The starting design is an 89-residue minibinder set against the N-terminal domain of the bacterial RNA-binding protein KhpB.

Target sequence: MDENLPKSIEIEGSTVEDAINKALKLLKATRDEVLIKIVCEEKKGLFGMEGEKPAKIIVSIKEKDKNT

Starting design: SMMMKFIRTFKEMVRTLLEENAGPQTLSMTNEEGLTFRIKIMPVPEDKVEKVVNKIEEILEEKVKEVEGEKNPVIELDVEDVLKEVENN

The binder's first strand pairs with a target strand: Thr26, Ser28 and Thr30 make backbone hydrogen bonds with target Glu12, Glu10, and Lys7 and Ser8, respectively. Between them, Leu27 rests against target Ile11, and Met29 against target Pro6 and Ile9. The binder's first helix lies alongside, bringing Phe6, Thr9, Met13, Thr16 and Leu17 onto a surface that runs from target Asn4 and Pro6 to Leu26 and Leu27. Binder Glu20 forms a salt bridge with target Lys25, and binder Gln25 hydrogen-bonds to target Lys22.

Every structure and outcome here comes from computer prediction, and none has been checked by experiment. Each trial edits the binder and is compared with the reference, the best design up to that point.

## Trial 1

What follows from changing Met2 to Asn and Thr16 to Gln? Both lie in the first helix, where Met2 makes no lasting target contact and Thr16 touches target Leu26.

Predicted binding is about the same, so the starting design remains the reference. Gln16 keeps the Leu26 contact and reaches target Lys25, while binder Glu32 meets target Lys7. These peripheral additions seem to be worth little.

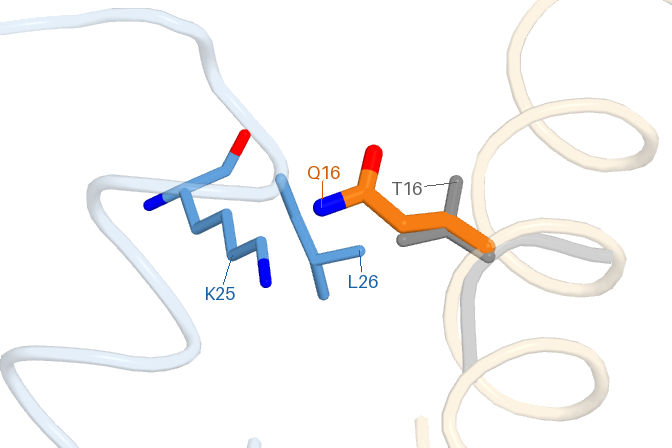
Thr16 to Gln beside target Lys25 and Leu26, with the old side chain gray, the new one orange and the target's residues blue. Each close-up shows one of several predicted models, with close polar atoms joined by dashes; some don't hold up in repeat predictions, and the text doesn't count them.

## Trial 2

Lys5 sits clear of the target, while Met13, in the same helix, contacts target Pro6, Ile9, Leu26 and Leu27. How does the design fare with Lys5 to Val and Met13 to Trp?

It is predicted to bind far worse, and both edits are dropped. The binder can no longer be placed reliably. A rigid indole may not fit where flexible methionine does, though Val5 could contribute.

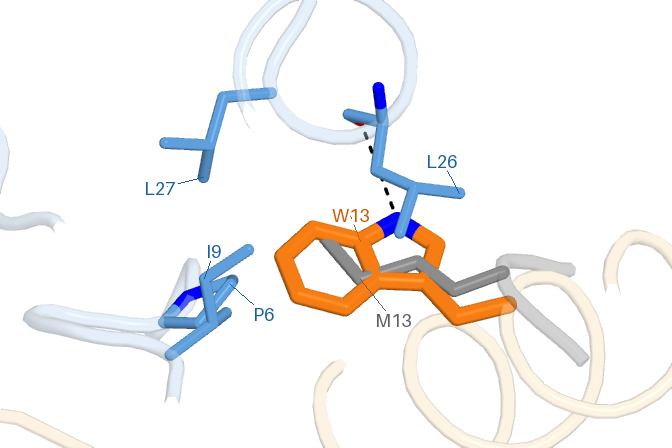
Met13 to Trp among target Pro6, Ile9, Leu26 and Leu27.

## Trial 3

Thr26 makes a backbone hydrogen bond to target Glu12, while Ala22 in a loop and Val74 in the third strand stay off the target. What comes of Ala22 to Glu, Thr26 to Asp and Val74 to Thr?

Predicted binding hardly moves, and the reference stands. Glu22 forms a salt bridge with target Lys22 but lies near the negative target Asp18. Asp26 keeps the backbone bond while bringing its own negative charge toward Glu12. Attraction and repulsion may roughly cancel.

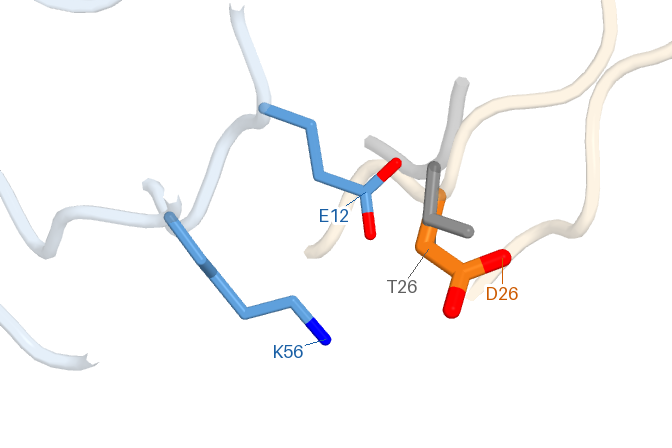
Thr26 to Asp with target Glu12 and Lys56.

## Trial 4

What happens with Met13 to Tyr, Leu27 to Glu and Ser28 to Asn? Met13 meets the target's hydrophobic patch around Ile9 and Leu26, Leu27 touches target Ile11, and Ser28 pairs with the backbone of target Glu10.

The result is a far poorer predicted binder and is discarded. No dependable arrangement of the complex emerges. Burying a carboxylate at 27 or a large ring at 13 could each be costly, and the three edits cannot be separated.

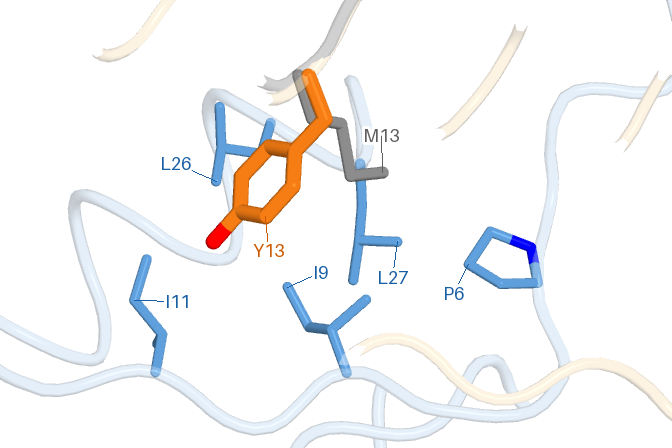
Met13 to Tyr, laid onto the reference pose, with target Pro6, Ile9, Ile11, Leu26 and Leu27.

## Trial 5

Leu17 leans from the helix onto target Leu26, and Ser28 bonds to the backbone of target Glu10. What is the effect of Leu17 to Tyr with Ser28 to Arg?

This variant is predicted to bind far worse and is set aside. Its position on the target is uncertain. Arginine might seem a natural partner for Glu10, but both edits add bulk, which may disturb how the helix and strand sit.

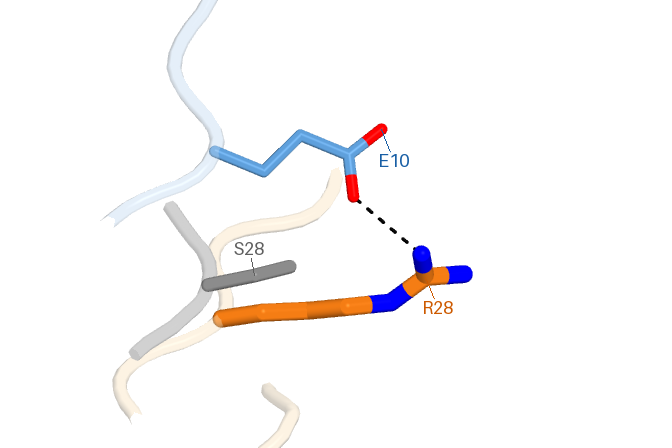
Ser28 to Arg beside target Glu10.

## Trial 6

How do Leu17 to Met and Leu27 to Tyr perform together? The old leucines touch target Leu26 and Ile11, respectively.

They give a much poorer predicted binder, so the reference holds. Again there is no trustworthy pose to inspect. Methionine is the milder substitution, which casts suspicion on tyrosine, whose hydroxyl may lack a partner on this nonpolar surface.

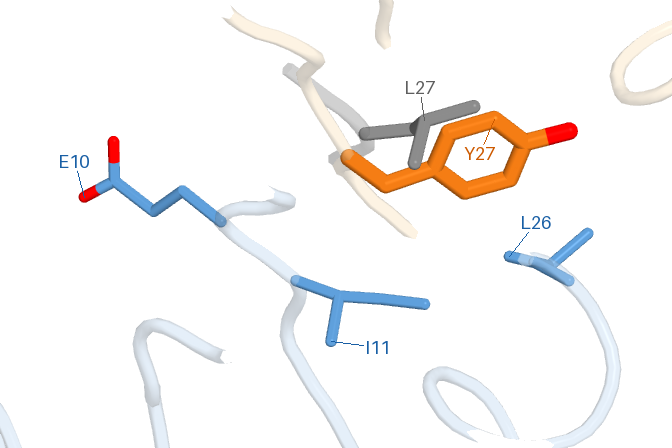
Leu27 to Tyr near target Glu10, Ile11 and Leu26.

## Trial 7

Asn21 lies in a loop without a regular target partner, and Thr26 has its backbone bond to target Glu12. What do Asn21 to Gln and Thr26 to Glu do?

The design is predicted to bind about as well, and neither edit is kept. Glu26 only grazes target Glu10, Ile11 and Glu12, and Gln21 stays away. This end of the strand appears tolerant of side-chain changes.

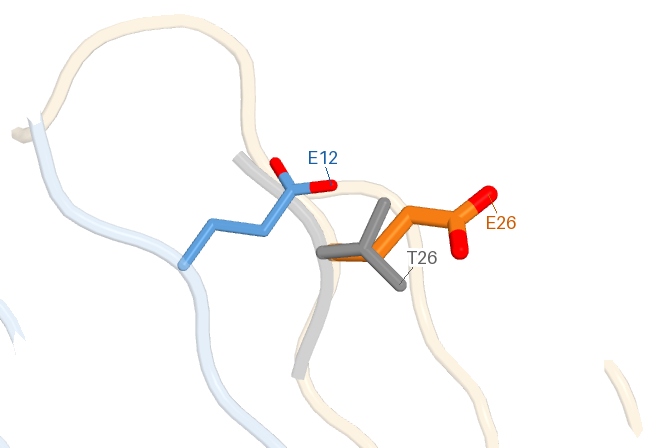
Thr26 to Glu beside target Glu12.

## Trial 8

What results from Lys5 to Gly and Leu27 to Phe? Lys5 has no persistent target contact, and Leu27 rests against target Ile11.

The variant is predicted to bind better and becomes the reference, carrying both edits. Phe27 spans target Ile9, Ile11 and Leu26, while Gly5 remains off the target. Binder Met13 gives up target Ile9, and binder Glu32 meets target Lys7.

The ring probably fills the space between the target's strand and helix more fully, although it is not tested alone. It also suggests that any trouble with tyrosine here comes from the hydroxyl.

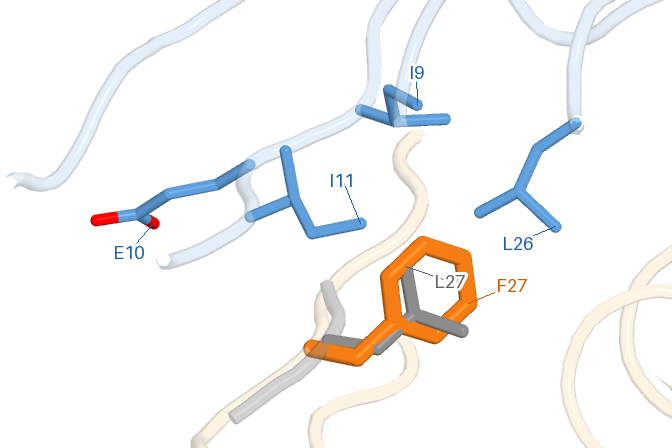
Leu27 to Phe with target Ile9, Glu10, Ile11 and Leu26.

## Trial 9

Near the start of the helix, Gly5 is free of the target and Phe6 lies against target Pro6. Where do Gly5 to Asn and Phe6 to Tyr lead?

Predicted binding is essentially unchanged, as is the reference. Asn5 reaches target Asn4 and binder Thr16 reaches target Lys25, but Tyr6 only brushes Pro6. Small gains may offset a small loss.

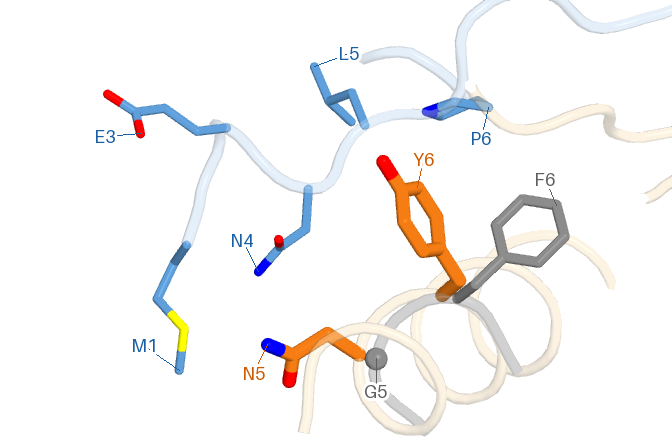
Gly5 to Asn and Phe6 to Tyr beside target Met1, Glu3, Asn4, Leu5 and Pro6.

## Trial 10

How does the design respond to Ala22 to Glu and Met29 to Ala? Ala22 has no target partner, while Met29, in the paired strand, touches target Pro6 and Ile9.

It is a better predicted binder, and both edits enter the reference. Glu22 again bridges to target Lys22 near target Asp18. Ala29 retains only Pro6, and binder Thr9 now lies against target Asn4 and Leu5.

A smaller residue at 29 may let the helix settle closer. Glu22 brought no net gain in trial 3, which hints at a role for alanine, but the accompanying edits and the reference were different there.

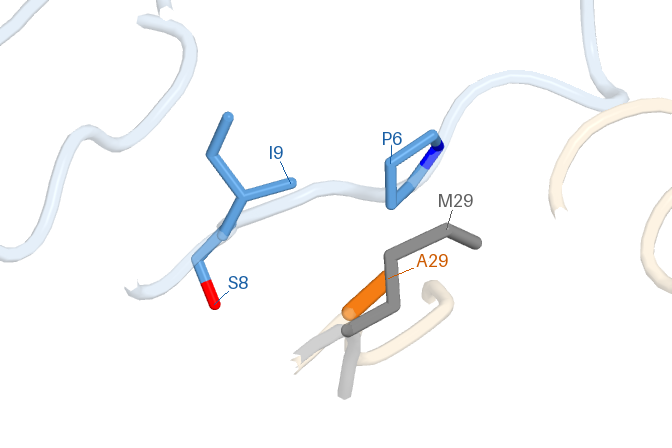
Met29 to Ala with target Pro6, Ser8 and Ile9.

## Trial 11

Gln25 touches target Glu12 and hydrogen-bonds to target Lys22, whereas Glu76 in the third strand is outside the interface. What comes of Gln25 to Ser and Glu76 to Pro?

Predicted binding stays level, and the edits are not retained. Ser25 keeps the Glu12 contact but loses the hydrogen bond, and binder Thr16 touches target Lys25. The lost bond may be worth little because water competes for it.

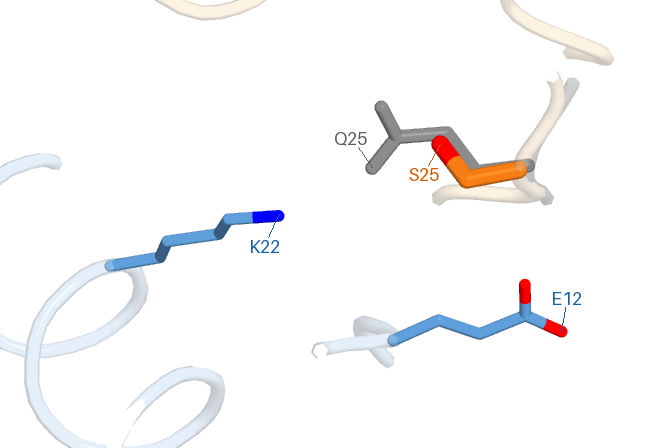
Gln25 to Ser with target Glu12 and Lys22.

## Trial 12

What follows from Glu22 to Ser and Phe27 to Arg? Glu22 holds the salt bridge to target Lys22, and Phe27 covers target Ile9, Ile11 and Leu26.

The design is predicted to bind far worse, and the reference stays. The complex has no reliable geometry. Earlier designs docked without the salt bridge, so the likelier cause is arginine's charge on the hydrophobic patch.

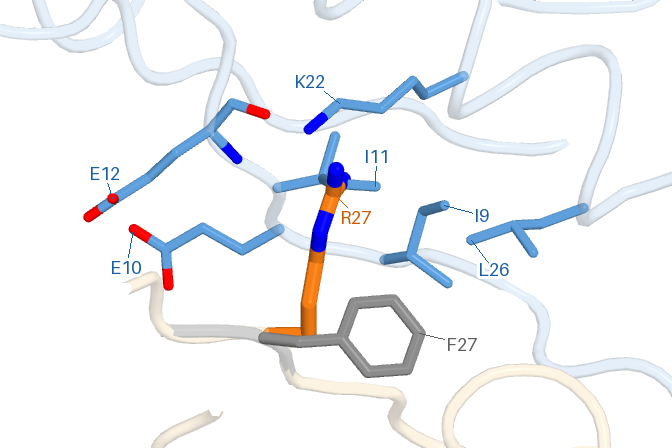
Phe27 to Arg, laid onto the reference pose, with target Ile9, Glu10, Ile11, Glu12, Lys22 and Leu26.

## Trial 13

Glu20 in the helix pairs with target Lys25, and Glu32 in a loop touches target Lys7. What is the effect of Glu20 to Gln and Glu32 to Asn?

There is no appreciable change in predicted binding, and neither edit is adopted. Gln20 just skims target Lys22 and Lys25, and Asn32 scarcely reaches Lys7. These charges at the rim seem to contribute little.

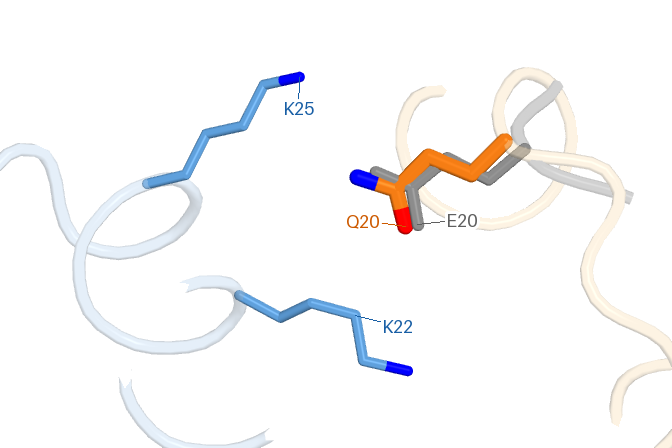
Glu20 to Gln near target Lys22 and Lys25.

## Trial 14

How do Leu17 to Met, Glu22 to Tyr and Thr30 to Tyr fare? Leu17 touches target Leu26, Glu22 bridges to target Lys22, and Thr30 pairs with the backbone of target Lys7 and Ser8.

The variant is a comparable predicted binder, leaving the reference in place. Met17 keeps Leu26, and Tyr30 keeps the backbone bonds while leaning on Lys7. Tyr22 contacts target Ile11, Lys22 and Leu26 and bonds to the Lys22 backbone. Binder Gln25 switches its hydrogen bond from Lys22 to the backbone of target Glu12.

The new packing may merely replace the lost salt bridge. Tolerance of Met17 here points further toward Tyr27 as the problem in trial 6.

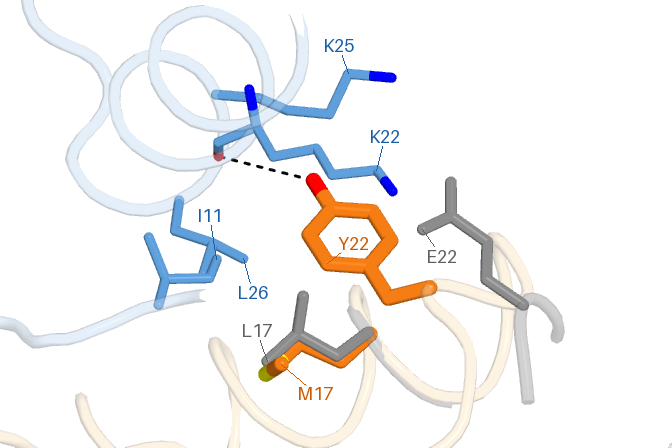
Glu22 to Tyr and Leu17 to Met, with the old binder laid onto the new pose, beside target Ile11, Lys22, Lys25 and Leu26.

## Trial 15

With Leu17 against target Leu26 and Glu22 paired with target Lys22, what happens on changing Leu17 to Tyr and Glu22 to Lys?

The design is predicted to bind worse, and both edits are dropped. Tyr17 leaves Leu26 for target Ile11 and a hydrogen bond to the backbone of target Glu12. The binder's new lysine finds no partner, and its Gln25 loses the bond to target Lys22. Lost packing, the reversed charge or both could be responsible.

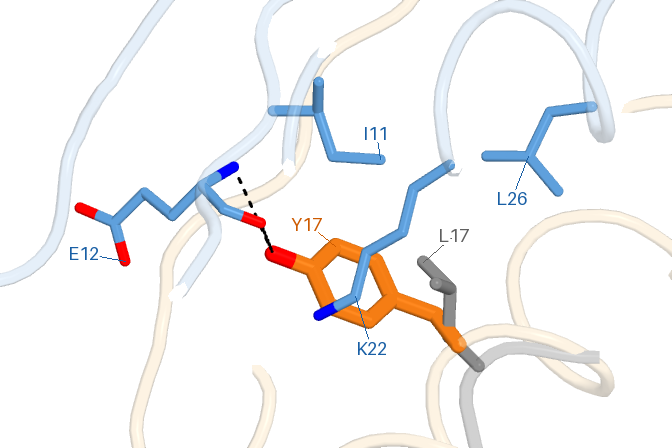
Leu17 to Tyr with target Ile11, Glu12, Lys22 and Leu26.

## Trial 16

Pro24 in the loop grazes target Glu12, Ser28 pairs with the backbone of target Glu10, and Glu76 is off the interface. What results from Pro24 to Lys, Ser28 to Ala and Glu76 to Pro?

This design is predicted to bind better, and all three edits pass into the reference. Lys24 still only grazes Glu12, Ala28 keeps the backbone pairing, and Pro76 stays off the target. Binder Arg38, in the second strand, gains a salt bridge to Glu10.

Alanine may give Arg38 room, and Lys24 may suit the acidic surroundings, but no single edit can be credited.

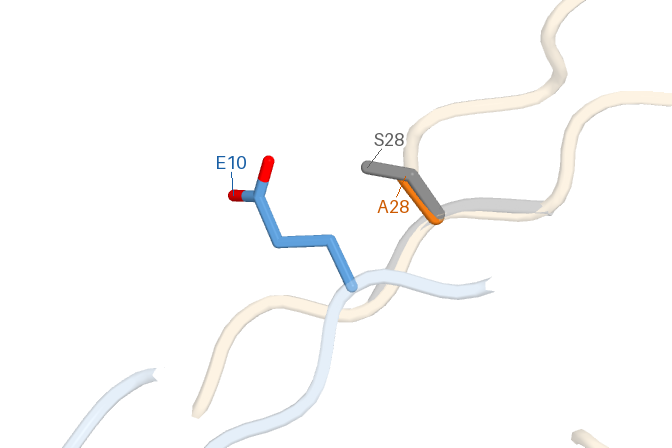
Ser28 to Ala beside target Glu10.

## Trial 17

What do Gln25 to Ser and Glu85 to Ile do? Gln25 contacts target Glu12 and Lys22, while Glu85 in the third helix has no target partner.

Predicted binding is much the same, so the reference is kept. Ser25 again holds only Glu12, to which binder Thr26 gains a backbone hydrogen bond. That bond may compensate for the one lost to Lys22.

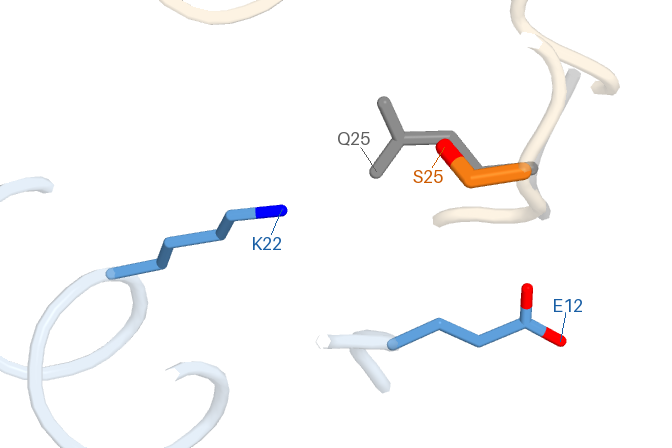
Gln25 to Ser beside target Glu12 and Lys22.

## Trial 18

In the first helix, the binder's Glu12 makes no regular target contact, and Glu20 bridges to target Lys25. How does the design fare with Glu12 to Asn and Glu20 to Ala?

It is predicted to bind about equally well, and the edits are left behind. Neither new residue engages the target. As in trial 13, the Lys25 salt bridge appears dispensable.

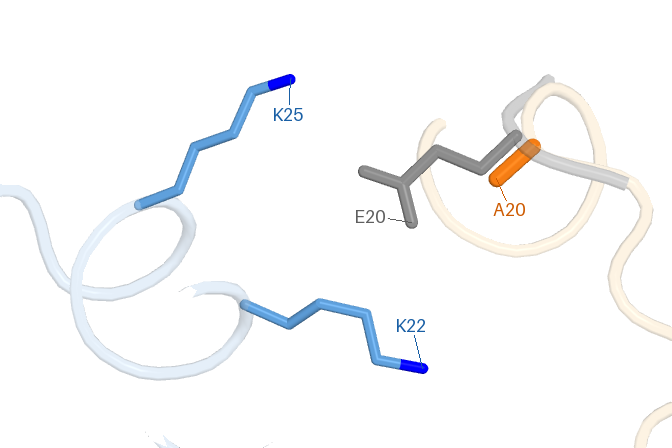
Glu20 to Ala near target Lys22 and Lys25.

## Trial 19

What comes of Gln25 to Ser, Lys48 to Leu and Glu61 to Ile? Gln25 meets target Glu12 and Lys22, and the other two sit in the second helix, away from the target.

Predicted binding shows no real shift, and the reference stands. Ser25 touches Glu12 without bonding to Lys22, and the new hydrophobic residues never engage the target, which probably explains their lack of effect.

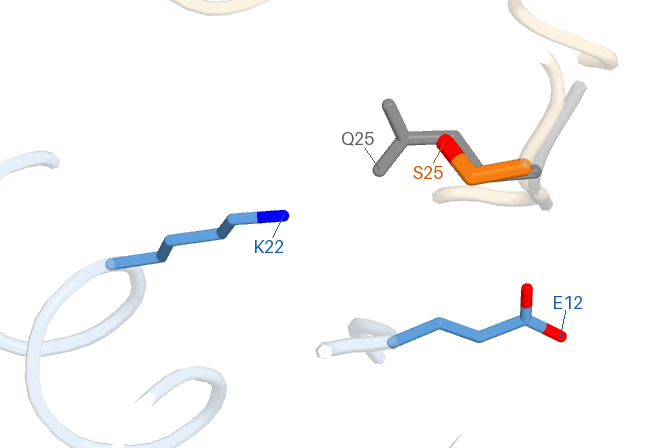
Gln25 to Ser, shown with target Glu12 and Lys22.

## What this target wants

The best design is the reference from trial 16. It carries Lys5 to Gly, Ala22 to Glu, Pro24 to Lys, Leu27 to Phe, Ser28 to Ala, Met29 to Ala and Glu76 to Pro. It is predicted to bind far better than the start, with a confidently modelled interface.

Final design: SMMMGFIRTFKEMVRTLLEENEGKQTFAATNEEGLTFRIKIMPVPEDKVEKVVNKIEEILEEKVKEVEGEKNPVIPLDVEDVLKEVENN

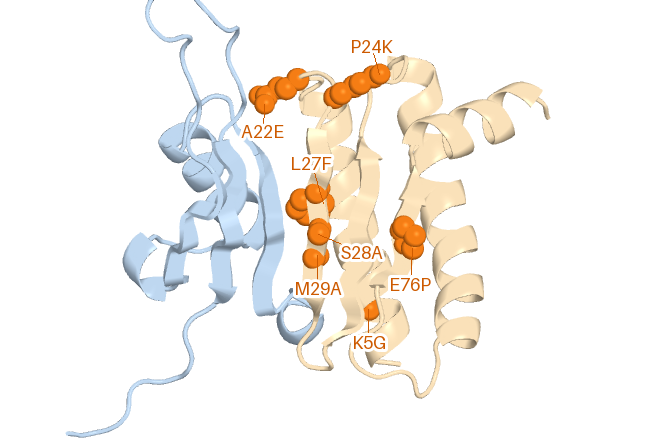
The final complex, with the target pale blue, the binder pale orange and the side chains that differ from the start as orange spheres.

The predictions favor a binder strand paired with the target's edge from Lys7 to Glu12, beside a nonpolar cluster covering target Pro6, Ile9, Ile11 and Leu26. Phenylalanine suits binder position 27, with flexible methionine at 13 and leucine or methionine at 17. Alanine at 28 and 29 accompanies the improvements, perhaps by leaving room for binder Arg38 to reach target Glu10 and for binder Thr9 to meet target Asn4 and Leu5.

The rim is more forgiving. Binder positions 16, 20, 25, 26, 30 and 32 accept the substitutions tried, and position 22 takes glutamate or tyrosine beside target Lys22. Gaining or losing a polar contact there often changes little.

The predictions disfavor designs with a charge or hydroxyl at 27, large aromatics at 13, tyrosine at 17, or asparagine or arginine at 28. Each was tried alongside other edits, so these warnings are inferences, best supported at position 27.